Reading nanobody mutations against a VapC toxin

The target is a VapC family toxin of a type II toxin-antitoxin system from Acidobacteriota: MNFLLDTCTISEPKQKRPSEKVLEWLDAQDESKLYLSVLTLGEIKKGITRLESSKKKATLEKWLEQLRMRFSRRILPLTEKTFLVWGKMYGEFERKGVMRPAFDSLLEATALEHDMIFVTRNVKNFHSSQVTILNPWAD

The starting nanobody, numbered sequentially along its chain, is: EVQLVESGGGLVQPGRSLTLSCAASGSTANLKTMGWYRQAPGKQRELVAAISDSTTAYADSVKGRFTISRDNAKNSIYLQMNSLRPEDTALYYCARERGGKGDGDYWGQGTQVTVSS

Predicted starting complex, target first:
């Protein structure tokens, strides 16, 4: 059972008061079954780039480097297949009048393409998903 | 509580090898993910190698030269450092990694590695 982690999940340890439940969930998983999207790396880089130069920014840049080190070979790209899966899924949502942010739907399509459980706090944004959603903040 | 004690540092010539050891004692139940970090004078502490169960990862600067390993029976992790270079000179620490936080915890005093001719 492989897991695609969203930005909130992988970033939780960097919060001022991280959820112990999420930390325990992350620590309990087989590392080799945890995956990130290139989209998640992009979101993290965007958030860091918006910060003023500071020790905090430098620390977060180092954290991103460590994350890329840790997840080497487990960072999923966006490919032609990913976009065809996304196009089918997104078109079906539009036909039914279901609104989905394009960025979130690309993560969803990545999880669907690779038959992964999508791990996020933001369950409401993925209602009616074809993908199994797991919220490690919840019981 | 967990205590981590680093050892095995020293002064060595470039191209030589050292093995660092990290012994864990106390309440060792949550030591699944461990890392070796280093801090050179005037620089931020950086993660150079990590181990989680049998999965290992390495910083690009040490890949192919350093090997992290674990002996669960001894509650110990090791860092085999081959082909040492002057830029590897640093105070080396082991620490627990929680959820990829990158900051580590249960810091000890570290062990000094100095590579100079």
């Amino acid at each position: 059972m492989n897991f695609l982690l969203d930005t909130c999940t992988i970033s939780e340890p960097k919060q001022k008061r991280p959820s112990e439940k999420v930390l325990e969930w992350l620590d309990a998983q087989d590392e080799s079954k945890l995956y990130l999207s290139v989209l998640t790396l992009g979101e993290i880089k965007k958030g860091i780039t918006r910060l003023e130069s500071s020790k905090k920014k430098a620390t977060l840049e180092k954290w991103l480097e460590q994350l890329r080190m840790r997840f080497s070979r487990r960072i999923l790209p966006l490919t032609e297949k990913t976009f065809l899966v996304w196009g089918k899924m997104y078109g079906e949502f539009e036909r039914k009048g279901v609104m989905r942010p394009a960025f979130d739907s690309l993560l969803e399509a990545t999880a669907l393409e690779h038959d992964m459980i999508f791990v996020t706090r933001n369950v409401k944004n993925f209602h009616s998903s074809q993908v199994t959603i797991l919220n490690p903040w919840a019981d | 509580e967990v205590q981590l004690v680093e050892s095995g540092g020293g002064l060595v010539q470039p191209g030589r090898s050292l093995t660092l050891s990290c012994a864990a004692s106390g309440s060792t139940a949550n030591l699944k993910t461990m890392g070796w970090y280093r801090q050179a004078p005037g620089k931020q502490r950086e993660l150079v190698a990590a181990i989680s169960d049998s999965t290992t990862a390495y910083a690009d600067s040490v890949k192919g030269r350093f090997t992290i390993s674990r002996d669960n029976a001894k509650n110990s992790i090791y860092l085999q450092m081959n082909s040492l270079r002057p830029e590897d000179t640093a105070l080396y620490y082991c620490a627990r990694e929680r959820g990829g936080k990158g900051d580590g915890d249960y810091w000890g005093q570290g062990t000094q590695v100095t590579v100079s001719s």

Every structure and binding effect described here is computed rather than measured.

Does alanine in place of Gly99 make this binder stickier to the target? Result: no, it is predicted to be about equally sticky. This CDR3 position trades a backbone hydrogen bond to target Asp27 for a few glancing contacts, and binder Asp103 loses its salt bridge to target Lys14. The contacts do not explain why this costs so little. The starting design remains the incumbent, the best so far, on which each new mutant is built.

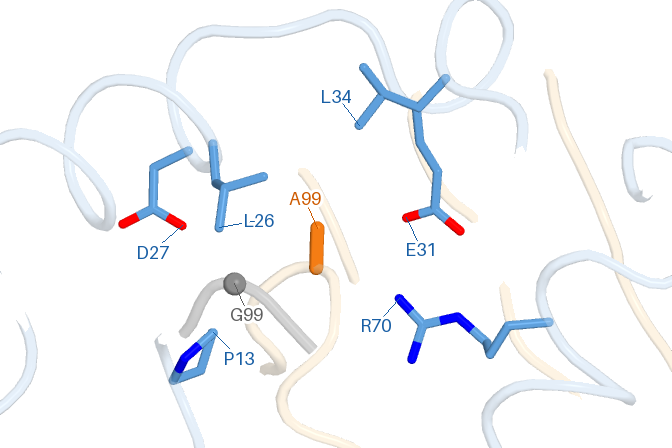
Alanine (orange) in place of Gly99 (gray), with target Leu26, Asp27 and Glu31 in blue. These views use one predicted model apiece and draw its polar contacts as dashes; the text counts only contacts that most of the models share.

Would tyrosine in place of Asp103 make the binder better? Result: probably, yes, by prediction. This CDR3 residue gives up its salt bridge to target Lys14 and only grazes target Pro13. Elsewhere, some contacts disappear, but binder Tyr37 and the Gly100 backbone gain hydrogen bonds to target Arg70. The benefit may come from that rearrangement more than from the ring itself. This mutant becomes the incumbent.

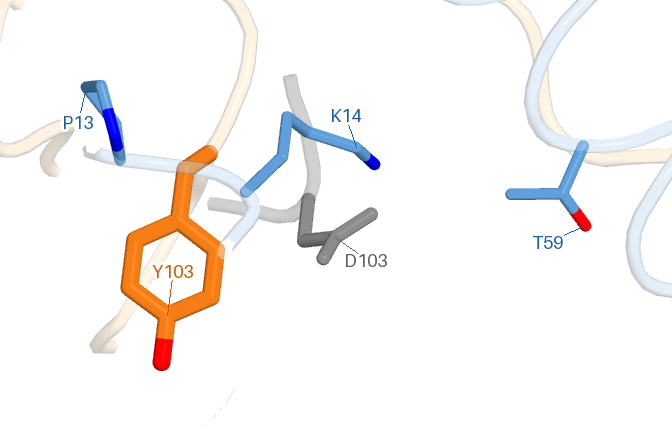
Tyrosine in place of Asp103, with target Pro13, Lys14 and Thr59.

Would glutamate in place of Ala59 tighten or loosen the grip on the target? Result: loosen it greatly, in the model. This CDR2 alanine brushes target Met69, whereas the mutant cannot be placed reliably. A larger, charged group may sit badly beside the nonpolar methionine.

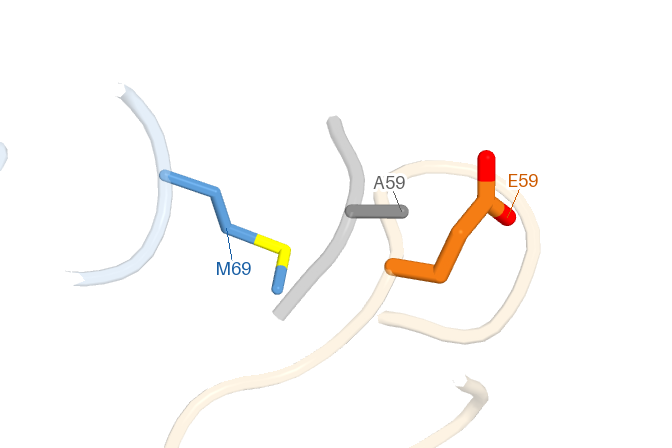
Glutamate in place of Ala59, with target Met69.

Is the mutant with alanine in place of Glu97 a stronger binder? Result: no, it is predicted to be far weaker. This CDR3 glutamate forms a salt bridge with target Arg70. Alanine cannot, which may be why no convincing complex emerges.

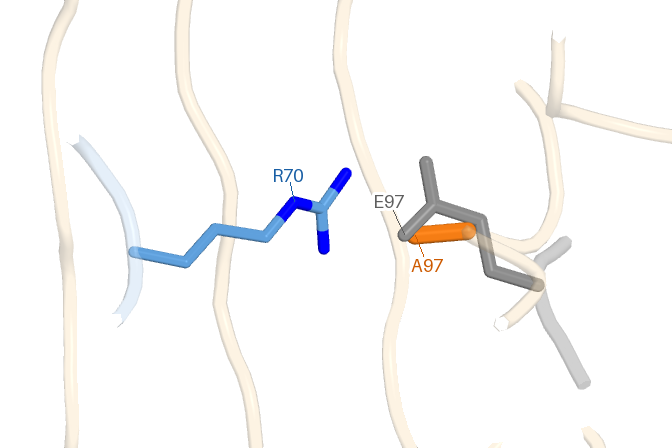
Alanine in place of Glu97, overlaid on the incumbent's pose, with target Arg70.

Does arginine in place of Glu97 make the binder stickier? Result: no, it is computed to be much less sticky. Its position on the target is uncertain, but reversing the charge would presumably turn attraction to target Arg70 into repulsion.

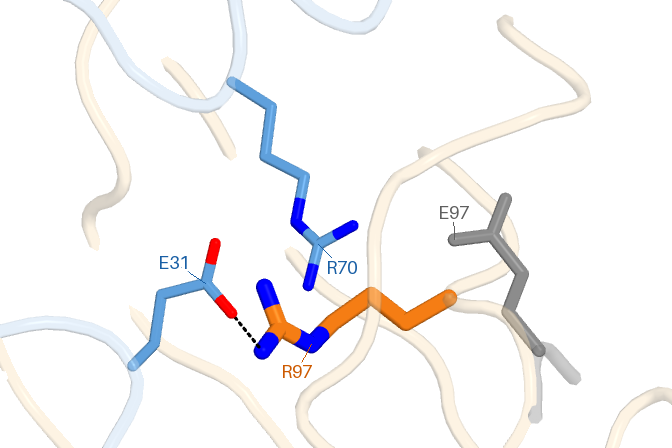
Arginine in place of Glu97, with target Glu31 and Arg70.

Would alanine in place of Gly99 make the binder better now that Tyr103 is present? Result: probably not; the prediction looks far worse. Alanine keeps the backbone bond to target Asp27 and rests against target Leu26. However, binder Tyr37 loses its bond to target Arg70, and binder Lys32 and Gln44 lose packing contacts. A methyl group tolerated in the starting design apparently disturbs this arrangement.

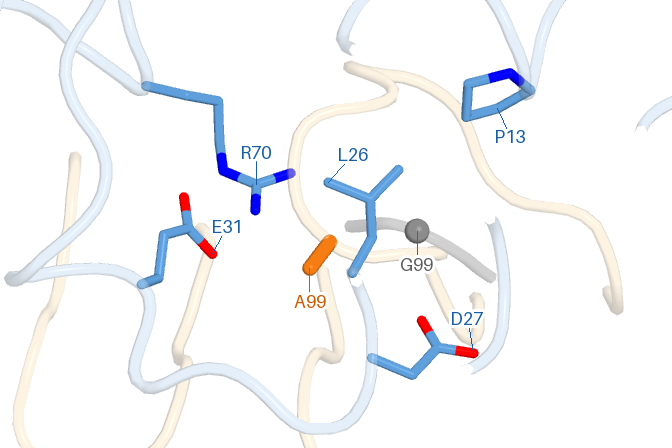
Alanine in place of Gly99, with target Leu26, Asp27 and Arg70.

Would glutamate in place of Gly102 tighten or loosen the grip? Result: it is expected to loosen it sharply. This CDR3 glycine lightly touches target Gln66 and Arg70, and the mutant has no dependable bound structure. Although a nearby arginine might attract an acid, the loop may need glycine's small size or flexibility.

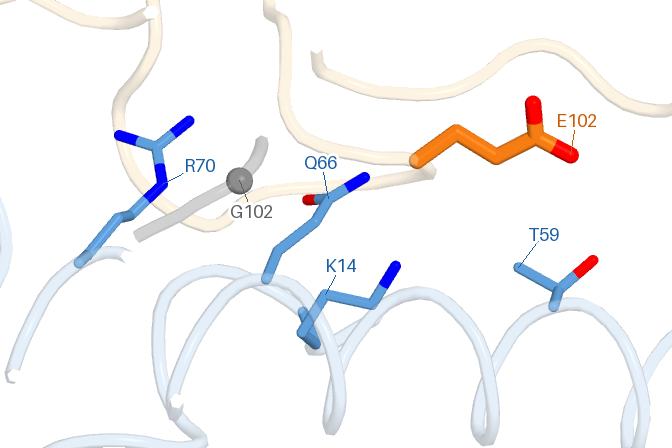
Glutamate in place of Gly102, overlaid on the incumbent's pose, with target Gln66 and Arg70.

Is the mutant with methionine in place of Tyr58 a stronger binder? Result: no, it is predicted to bind about as well. Either side chain merely skims target Met69, suggesting that this CDR2 position contributes little. Packing against target Arg70 shifts from binder Leu47 to Ala57. The incumbent keeps its tyrosine.

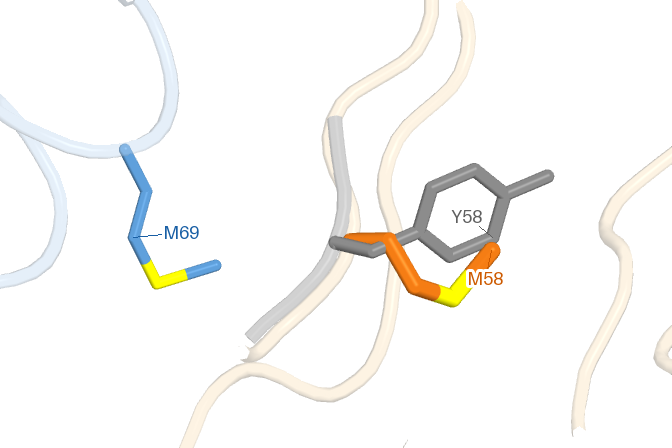
Methionine in place of Tyr58, with target Met69.

Does lysine in place of Arg98 make the binder stickier? Result: no, far less sticky in the model. This CDR3 arginine forms salt bridges with target Glu20 and Asp27 and lies against target Leu23. Lysine preserves the charge but yields no trustworthy complex. Its single amino group probably cannot span both acids as arginine's broad, forked tip does.

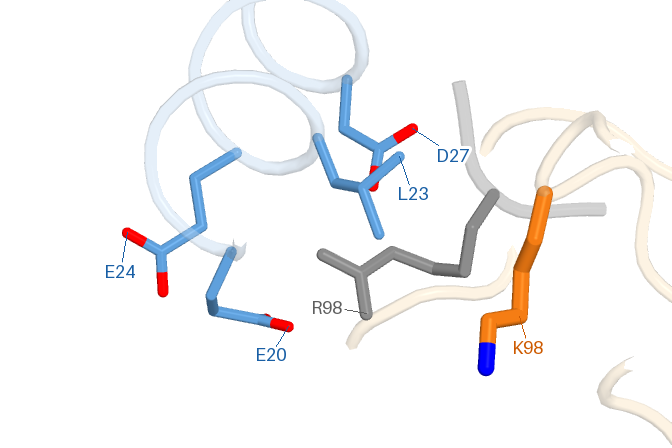
Lysine in place of Arg98, overlaid on the incumbent's pose, with target Glu20, Leu23 and Asp27.

Would aspartate in place of Glu97 make the binder better? Result: probably not; it is computed to be much worse. The salt bridge to target Arg70 survives, and binder Ala50 and Ala57 gain contact with that arginine. Yet binder Tyr37 loses its bond to it, and binder Lys32 stops packing against target Asp27. The shorter acid may pull the interface out of alignment, so reach seems to matter alongside charge.

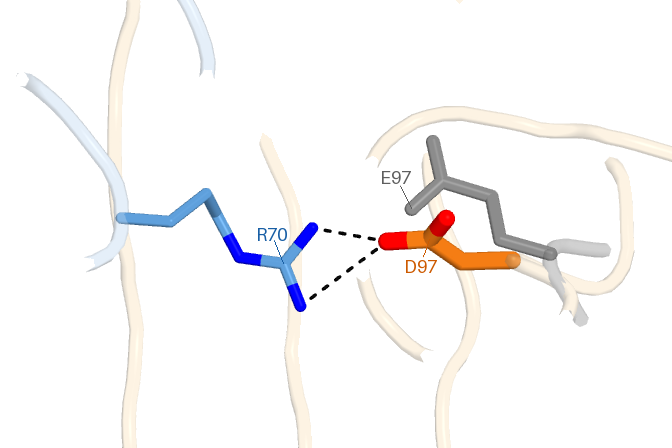
Aspartate in place of Glu97, with target Arg70.

Would serine in place of Lys101 tighten or loosen the grip? Result: likely neither, according to the prediction. This CDR3 position exchanges packing against target Ile10 and Phe71 for target Pro13, keeping its backbone bond to target Trp63. Binder Tyr37 loses its bond to target Arg70 here too, so that loss alone cannot explain the earlier setbacks. The incumbent retains lysine.

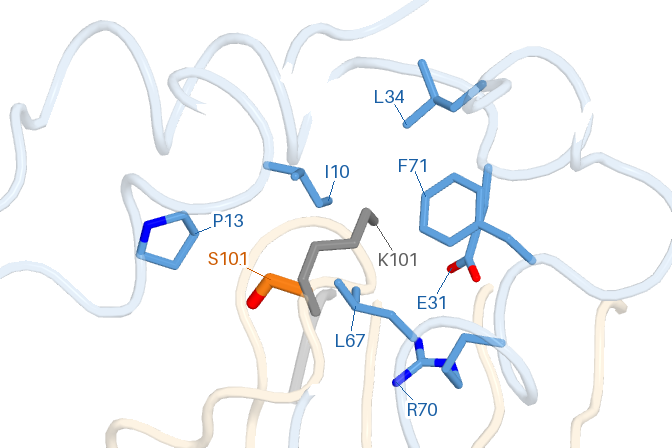
Serine in place of Lys101, with target Ile10, Pro13 and Phe71.

Is the mutant with aspartate in place of Gly100 a stronger binder? Result: no, it is predicted to be weaker. The backbone hydrogen bond from this CDR3 position to target Arg70 gives way to a faint contact, and no salt bridge replaces it. Glycine may permit a backbone shape that aspartate adopts poorly.

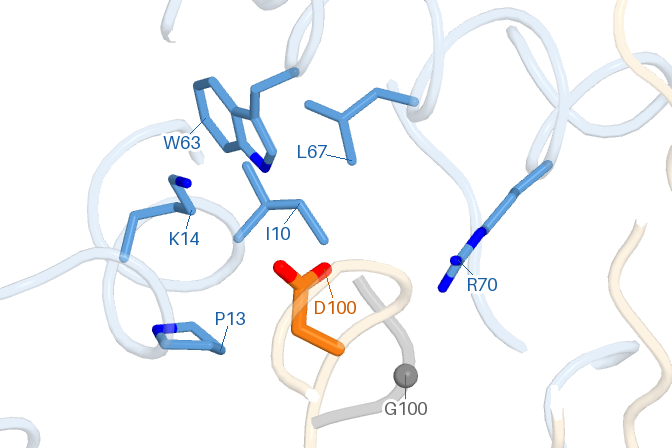
Aspartate in place of Gly100, with target Lys14, Trp63 and Arg70.

Does valine in place of Thr55 make the binder stickier? Result: yes, it is modelled as stickier. This CDR2 threonine hardly reaches target Ser32, while valine nestles against target Glu31 and Ser32. Binder Lys32 and Asp53 also gain hydrogen bonds to the target backbone, at Leu26 and Glu31 respectively. Swapping a hydroxyl for a methyl preserves the branched shape and may let this edge settle closer. This mutant becomes the incumbent.

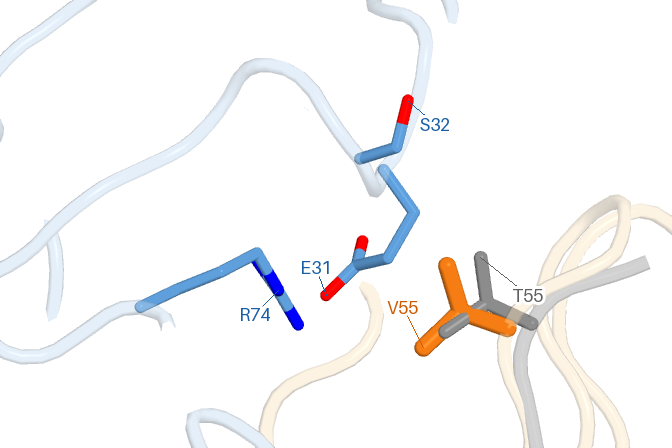
Valine in place of Thr55, with target Glu31, Ser32 and Arg74.

Would proline in place of Gly99 make the binder better? Result: probably not; the computed outcome is far worse. Glycine bonds through its backbone to target Asp27, while the mutant finds no clear placement. Proline lacks a backbone amide hydrogen and stiffens the loop, and either could be responsible.

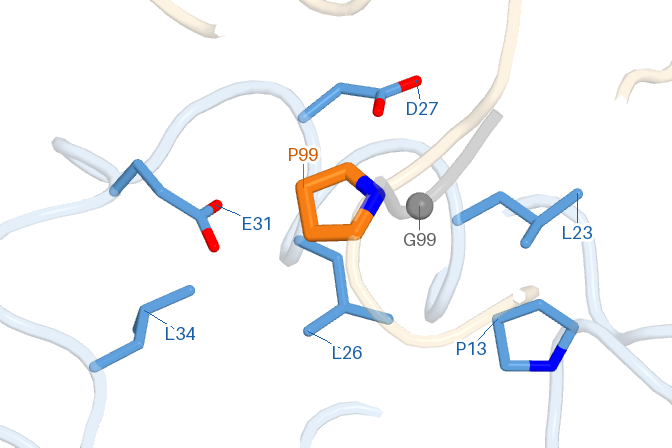
Proline in place of Gly99, overlaid on the incumbent's pose, with target Leu26 and Asp27.

Would asparagine in place of Gly99 tighten or loosen the grip? Result: loosen it greatly, by prediction. Asparagine retains the bond to target Asp27, adds one to the backbone of target Leu26 and packs against both. Meanwhile, binder Asn30, Lys32 and Tyr37 lose hydrogen bonds to target Asp27, Leu26 and Arg70 respectively. The local gains seem to come at the expense of the wider interface.

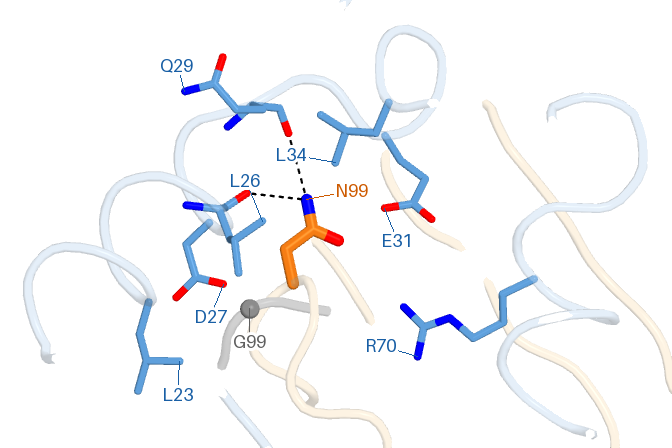
Asparagine in place of Gly99, with target Leu26, Asp27 and Arg70.

Is the mutant with tyrosine in place of Ala57 a stronger binder? Result: no, it is expected to be much weaker. This CDR2 alanine sits against target Met69, and the mutant gives no credible bound arrangement. There is probably too little room for an aromatic ring.

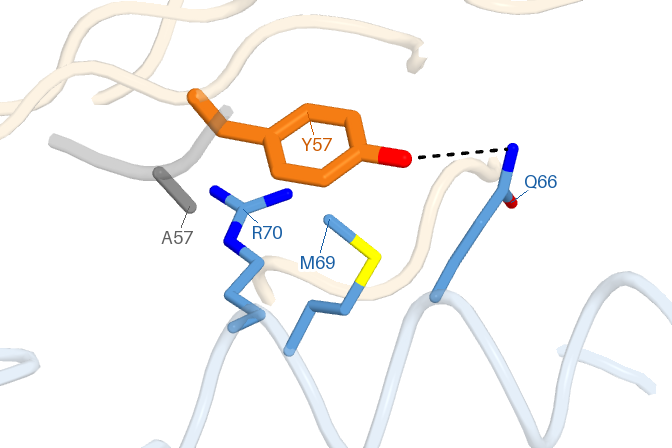
Tyrosine in place of Ala57, with target Gln66, Met69 and Arg70.

The best design overall carries tyrosine in place of Asp103 and valine in place of Thr55. It is predicted to be far better than the start, with moderate confidence in its modelled interface. Its sequence is: EVQLVESGGGLVQPGRSLTLSCAASGSTANLKTMGWYRQAPGKQRELVAAISDSVTAYADSVKGRFTISRDNAKNSIYLQMNSLRPEDTALYYCARERGGKGYGDYWGQGTQVTVSS

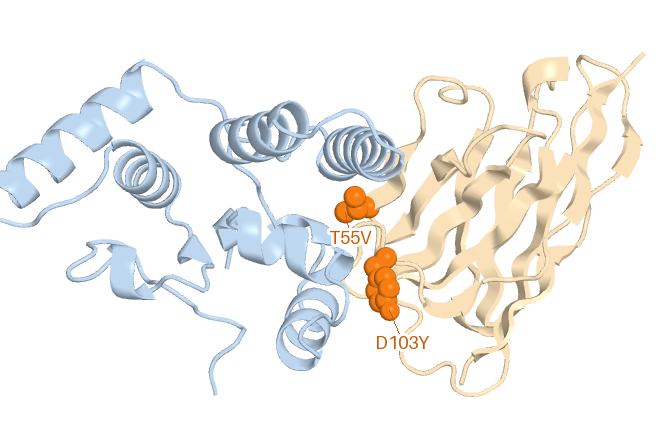
The final complex, with the target pale blue, the binder pale orange, and binder Val55 and Tyr103 as orange spheres.

Against this target, the predictions favor a CDR3 with precisely matched charges: Glu97 reaching target Arg70, and Arg98 spanning target Glu20 and Asp27. They also favor glycine at binder positions 99, 100 and 102, with the first two offering backbone hydrogen bonds to target Asp27 and Arg70. Binder Asn30, Lys32 and Tyr37 add hydrogen bonds to those same target residues, though no mutation tests them directly.

Around that core, the preferred binder has tyrosine over aspartate at 103, nonpolar valine at 55, and small alanines at 57 and 59 beside target Met69. It tolerates methionine at 58 and serine at 101. The predictions argue against adding side chains to the CDR3 glycines, bulk at 57 or an acid at 59, and against replacing Glu97 or Arg98, even with a residue of the same charge.